Editing a nanobody against a HigA family antitoxin

The target is a HigA family addiction module antitoxin from Hyphomicrobiales, possibly one domain of it: MRTVTHPGKMLKYEFLDELGISARELARSMNVPPNRVTTLLNGTRGMTADTAIRLEKVLGVSAEFWMRLQDAHDLSRAQNENDYTGLARRKELECA

The starting binder is a nanobody of 120 residues: QVQLQESGGGLVQAGGSLRLSCAASGSKLFDILTDWDRQAPGKQRELVATITTDDYATYADSVKGRFTISRDNAKNTVYLQMNSLKPEDTAVYYCNAWEFRRGMKSQKYWGQGTQVTVSS

The site is mostly helical. Target residues Met10, Phe15, Leu19, Phe65, Leu69, Ala72 and Leu75 offer nonpolar surface, while Glu14, Glu18, Glu64 and Arg68 supply charge. Target loops contribute too, including Met1 to Thr5. Numbering runs sequentially along each chain, not by an antibody scheme, and CDR1 to CDR3 are the nanobody's binding loops. All structures and binding outcomes here are computed, and none is measured.

The first variant is p.Thr52Tyr/p.Tyr56Phe, in CDR2. The old residues have no assignable contacts, because the starting design cannot be placed reliably on the target. Predicted binding improves over the start, and both edits are kept. Binder Tyr52 now rests on target Ala72, and binder Phe56 lies against target Met1, Val4, Ala72, Leu75, Ser76 and Gln79. The rings plausibly anchor CDR2 on this largely nonpolar patch, though neither edit can be credited alone.

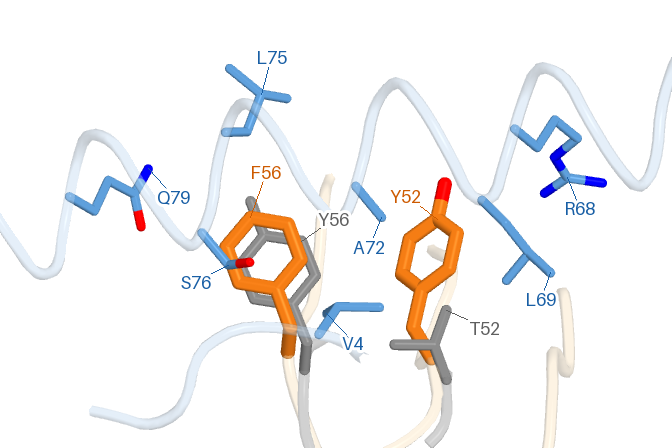
The p.Thr52Tyr/p.Tyr56Phe edits, with old side chains gray, new ones orange, and target residues including Val4, Ala72 and Leu75 blue. Each close-up shows one of several predicted models, with close polar atoms joined by dashes; some don't hold up in repeat predictions, and the text doesn't count them.

Next is p.Met104Arg, in CDR3, where the methionine has no lasting contact with the target. Against the best design so far, predicted binding is about equivalent, so methionine stays. The arginine finds no regular partner either, which probably explains the indifference.

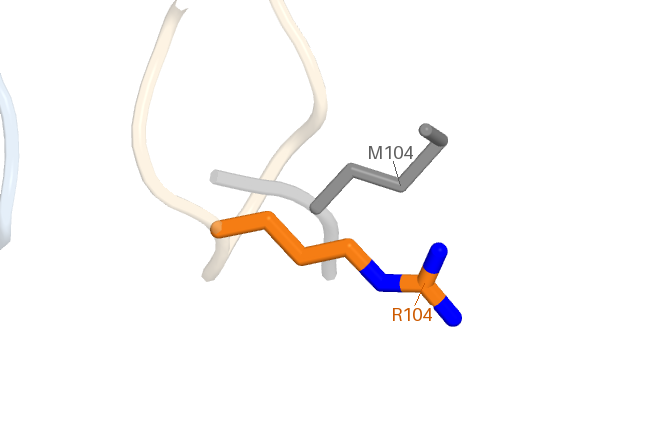
The p.Met104Arg edit, with no target residue near enough to draw.

The variant p.Leu33Phe/p.Phe100Tyr/p.Gly103Val spans CDR1 and CDR3. Binder Leu33 touches target Arg68, binder Phe100 meets target Glu14 and Phe15, and binder Gly103 grazes target Leu19. Set against the best design so far, its modelled binding is much the same, and the edits are dropped. Phe33 contacts target Phe65 and Arg68, Tyr100 retains only target Phe15, and Val103 has no stable partner. Binder Trp98 trades target Phe65 for Glu64, and binder Ser106 hydrogen-bonds to the backbone of target Ser62. Gains and losses may cancel.

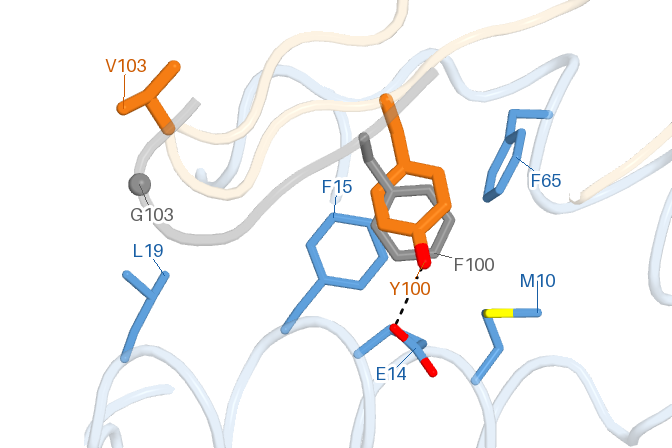
The p.Phe100Tyr/p.Gly103Val edits, with target Glu14, Phe15 and Leu19.

With p.Tyr52Trp, the ring resting on target Ala72 grows larger. Computed binding is weakened relative to the best design so far, and tyrosine stays. The variant has no dependable placement, so its contacts cannot explain the loss. Perhaps the indole is too bulky to lie against this helix.

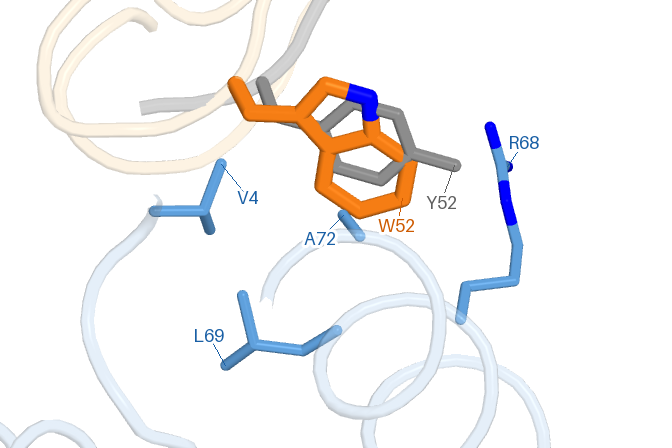
The p.Tyr52Trp edit, with target Val4, Arg68, Leu69 and Ala72.

In p.Phe56Asn/p.Lys108Arg, the old phenylalanine covers the patch around target Val4 and Leu75, while the lysine, in CDR3, sits near the similarly charged target Arg68. Predicted binding deteriorates versus the best design so far, and neither edit is kept. No trustworthy complex emerges. Replacing a broad ring with a small polar amide is the likelier cause, but the edits are not separated here.

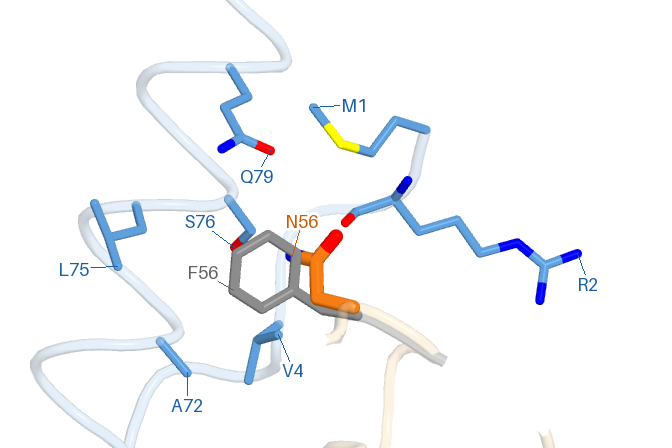
The p.Phe56Asn edit laid onto the earlier design's pose, with target Met1, Val4, Ala72 and Leu75.

The edit p.Asp54Glu lengthens a CDR2 acid that touches target Arg2 and hydrogen-bonds to target Thr5, including its backbone. Against the best design so far, the prediction is better, and Glu54 is adopted. It forms a salt bridge with target Arg2, probably helped by the reach of its extra methylene. Binder Thr53 takes up a hydrogen bond to the target Thr5 backbone, and binder Phe100 exchanges target Glu14 for Phe65.

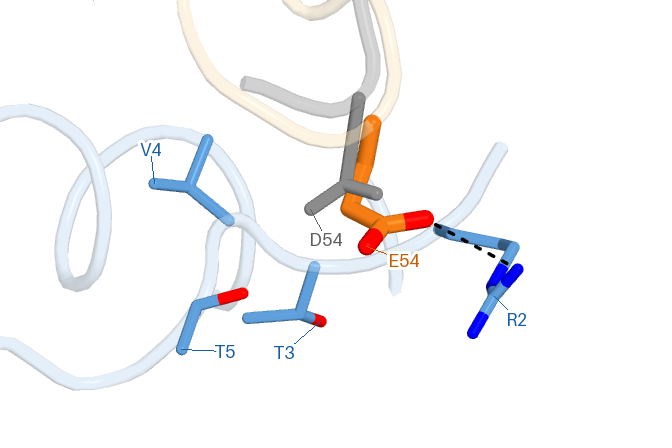
The p.Asp54Glu edit, with target Arg2, Thr3, Val4 and Thr5.

In p.Leu33Asn, the leucine being replaced now lies against target Phe65 and Arg68. Compared with the best design so far, predicted binding proves far inferior, and leucine stays. The nanobody has no convincing position on the target. Asparagine is close to leucine in size, so the likely problem is polarity: burying an amide is costly without hydrogen-bond partners.

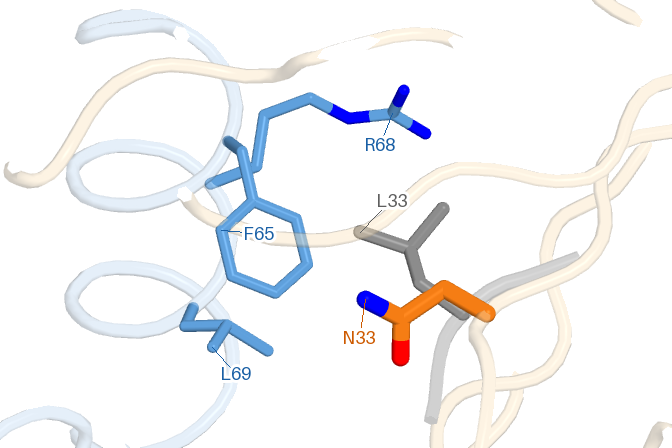
The p.Leu33Asn edit laid onto the earlier design's pose, with target Phe65, Arg68 and Leu69.

The variant p.Leu33Ile/p.Ser106Val changes that same leucine and a CDR3 serine that only brushes target Gly60 and Val61. Computed binding is improved relative to the best design so far, and both edits carry forward. Ile33 meets target Arg68 and Leu69, while Val106 nestles against target Phe15, Val61 and Phe65. Binder Met104 now reaches target Phe15 and Leu19, although the binder loses the Thr53 hydrogen bond and the Glu54 salt bridge. Added nonpolar packing seems to outweigh those losses, with each edit's share unknown.

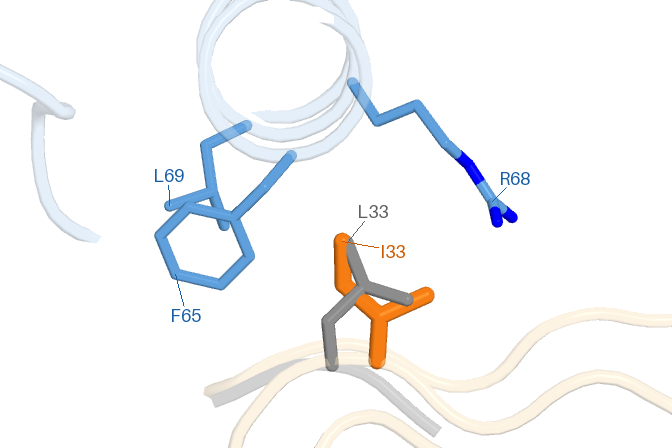
The p.Leu33Ile edit, with target Phe65, Arg68 and Leu69.

Back in CDR2, p.Thr53Ile replaces a threonine in light contact with target Val4 and Thr5. Predicted binding improves over the best design so far, and Ile53 is kept. It merely skims target Val4 and Met10. A nonpolar side chain may suit these neighbours, but such faint contacts do not really explain the gain.

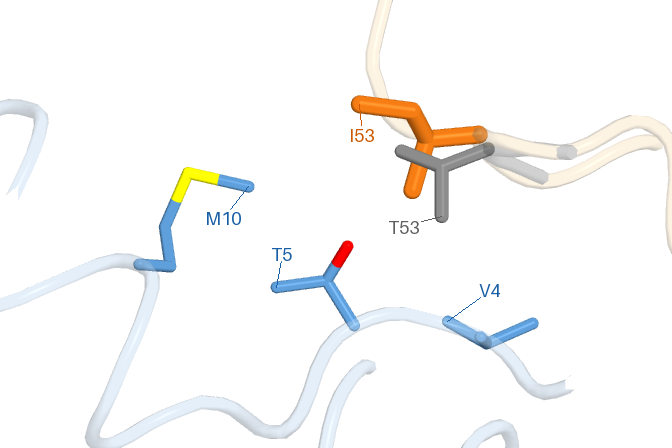
The p.Thr53Ile edit, with target Val4, Thr5 and Met10.

The edit p.Ile33Asp puts an acid where isoleucine presses on target Arg68 and Leu69. Against the best design so far, the prediction is far worse, so isoleucine remains. No reliable binding mode is found. Pairing with target Arg68 might look attractive, but together with the asparagine result, this suggests that the position needs nonpolar packing. Arginine can offer that too, along its hydrocarbon stem.

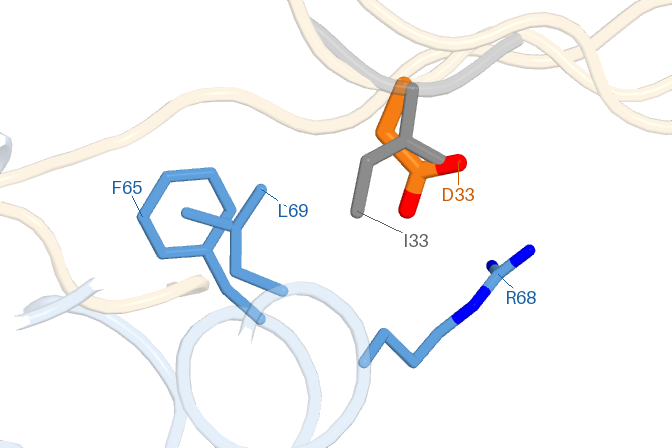
The p.Ile33Asp edit laid onto the earlier design's pose, with target Phe65, Arg68 and Leu69.

The variant p.Phe100Leu/p.Met104Arg/p.Lys108Arg lies entirely in CDR3. Binder Phe100 by now only grazes target Glu14, and binder Met104 lies on target Phe15, Glu18 and Leu19. Binder Lys108 forms a salt bridge with target Glu64, near target Arg68. Set against the best design so far, modelled binding is superior, and all three edits are kept.

Leu100 sits against target Glu14 and Phe15. Arg104 preserves the methionine's packing and adds salt bridges to target Glu14 and Glu18, Arg108 behaves as the lysine did, and binder Ile32 gains target Met10. No edit is isolated, but recall that p.Met104Arg made no clear difference earlier. It may help only once the loop lies against the target's acids.

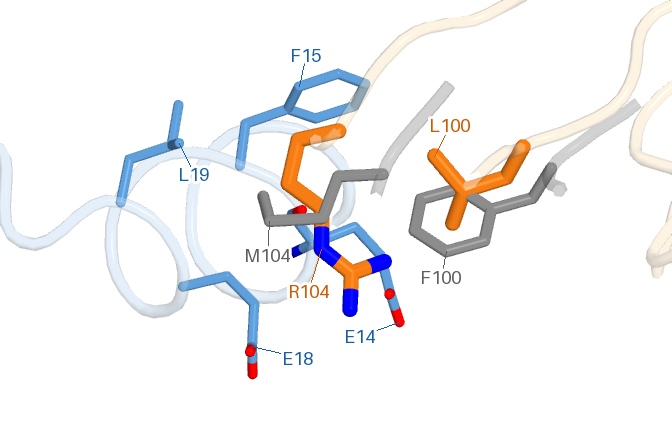
The p.Phe100Leu/p.Met104Arg edits, with target Glu14, Phe15, Glu18 and Leu19.

In p.Ile32Met/p.Phe56Asp, the CDR1 isoleucine contacts target Met10, Phe65 and Leu69, and the phenylalanine still spans the target's N-terminus and the helix around Leu75. Computed binding is greatly weakened relative to the best design so far, and both edits are discarded. The arrangement of the complex becomes uncertain. Both variants that remove the ring at binder position 56 fare badly, which suggests that it matters, although each carries a second edit.

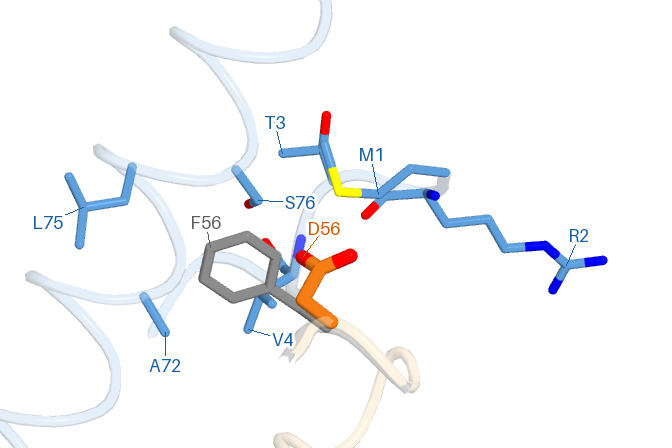
The p.Phe56Asp edit laid onto the earlier design's pose, with target Met1, Val4, Ala72 and Leu75.

The edit p.Arg101Leu replaces a CDR3 arginine with no consistent target partner. Predicted binding improves over the best design so far, and Leu101 is adopted. It only brushes target Phe15, but binder Leu100 gains target Met10 and binder Arg102 gains target Glu14. Meanwhile, binder Ile32 loses target Met10 and Leu69, and binder Glu54 stops packing against target Thr5. The benefit may be indirect, through a change in how the loop settles.

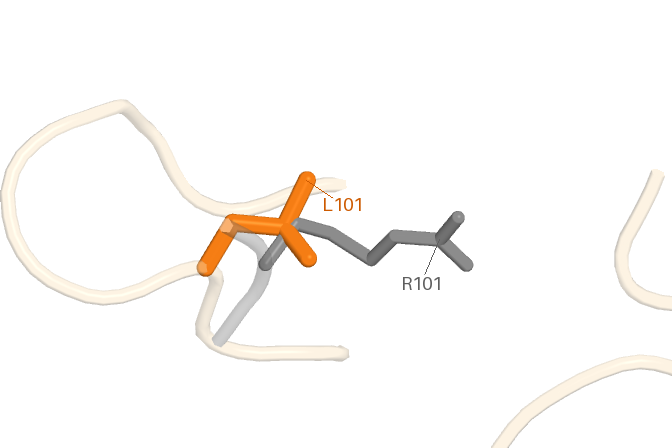
The p.Arg101Leu edit, with no target residue near enough to draw.

With p.Glu54Trp, the outgoing glutamate touches target Arg2 and hydrogen-bonds to target Thr5 and its backbone. Against the best design so far, predicted binding is roughly equivalent, and glutamate stays. Trp54 lies against target Arg2 and Val4 and still hydrogen-bonds to target Thr5, though not to its backbone. Extra packing may offset that loss, so a negative charge seems dispensable here.

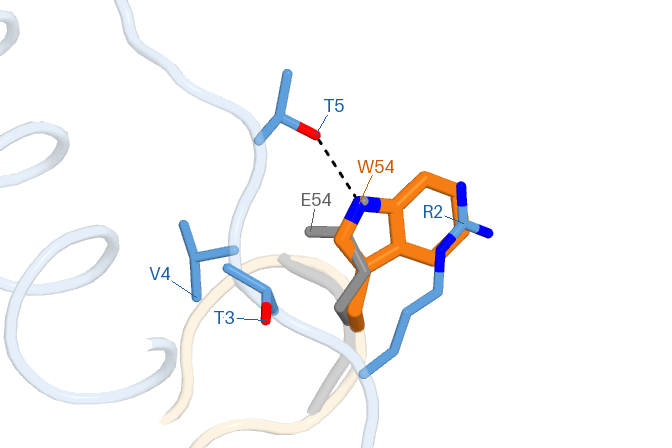
The p.Glu54Trp edit, with target Arg2, Thr3, Val4 and Thr5.

The variant p.Trp98His changes a CDR3 ring that rests on target Ser62, Glu64 and Phe65. Compared with the best design so far, modelled binding proves far inferior, and tryptophan is retained. The variant cannot be positioned with confidence. Histidine, smaller and more polar, probably cannot cover the same surface.

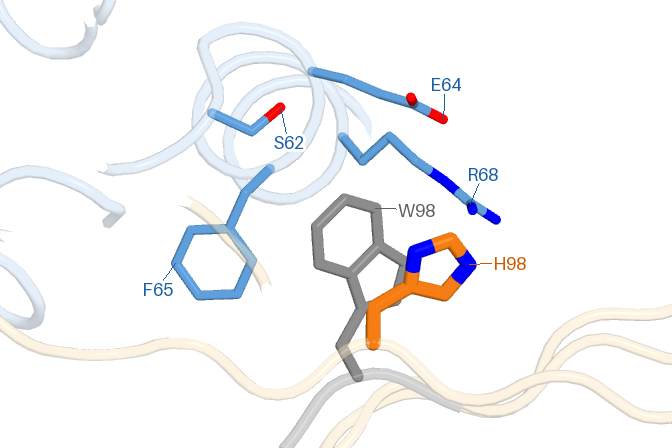
The p.Trp98His edit laid onto the earlier design's pose, with target Ser62, Glu64, Phe65 and Arg68.

The edit p.Leu100Ala shortens a side chain touching target Met10, Glu14 and Phe15. Computed binding is weakened relative to the best design so far, so leucine stays. Ala100 makes no lasting contact, and binder Arg102 loses its packing on target Glu14 and Glu18. Binder Ile32 regains target Met10 and Leu69, and binder Val106 regains target Phe15, apparently without making up the difference. A methyl group is probably too short for this patch.

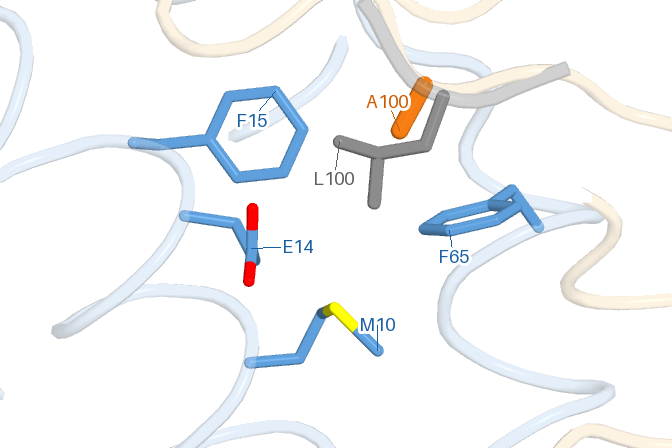
The p.Leu100Ala edit, with target Met10, Glu14, Phe15 and Phe65.

The best design overall is the one reached with p.Arg101Leu, and it is predicted to bind far better than the start. It carries p.Leu33Ile/p.Thr52Tyr/p.Thr53Ile/p.Asp54Glu/p.Tyr56Phe/p.Phe100Leu/p.Arg101Leu/p.Met104Arg/p.Ser106Val/p.Lys108Arg.

Its sequence is: QVQLQESGGGLVQAGGSLRLSCAASGSKLFDIITDWDRQAPGKQRELVATIYIEDFATYADSVKGRFTISRDNAKNTVYLQMNSLKPEDTAVYYCNAWELLRGRKVQRYWGQGTQVTVSS

Its interface is modelled with confidence and also draws on unedited residues. Binder Asp35 and Thr50 engage target Arg68 by a salt bridge and a hydrogen bond, respectively, and binder Asp61, in the framework, pairs with target Arg89. The salt bridges to target Glu14 and Glu18 now come from binder Arg102 rather than Arg104, and binder Gly103 shares a backbone hydrogen bond with target Glu14.

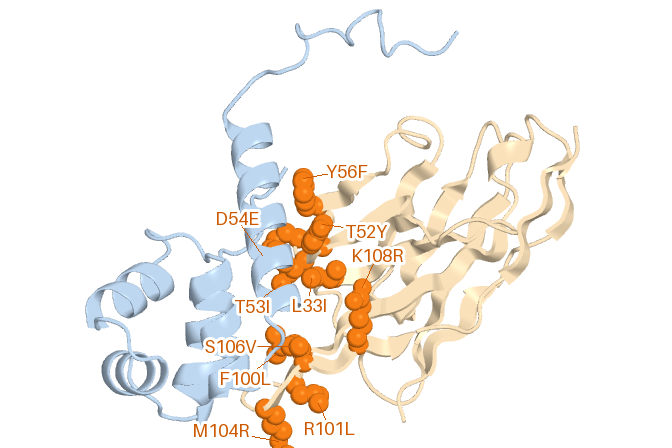
The whole final complex, with the target pale blue, the binder pale orange, and side chains that differ from the start as orange spheres.

For this target, the predictions favor a binder that covers the nonpolar helical surfaces with well-fitted side chains. These are aromatic at binder Tyr52, Phe56 and Trp98, and aliphatic at Ile32, Ile33, Leu100 and Val106. Nonpolar residues at binder positions 53 and 101 are also favored, despite little direct contact. Around this core, the preferred design offers positive charge to target Glu14, Glu18 and Glu64, an acid to target Arg68, and a hydrogen-bonding side chain at binder position 54 to target Thr5. The predictions argue against asparagine or aspartate at binder position 33, tryptophan at 52, histidine at 98, alanine at 100 and, less certainly, small polar residues at 56.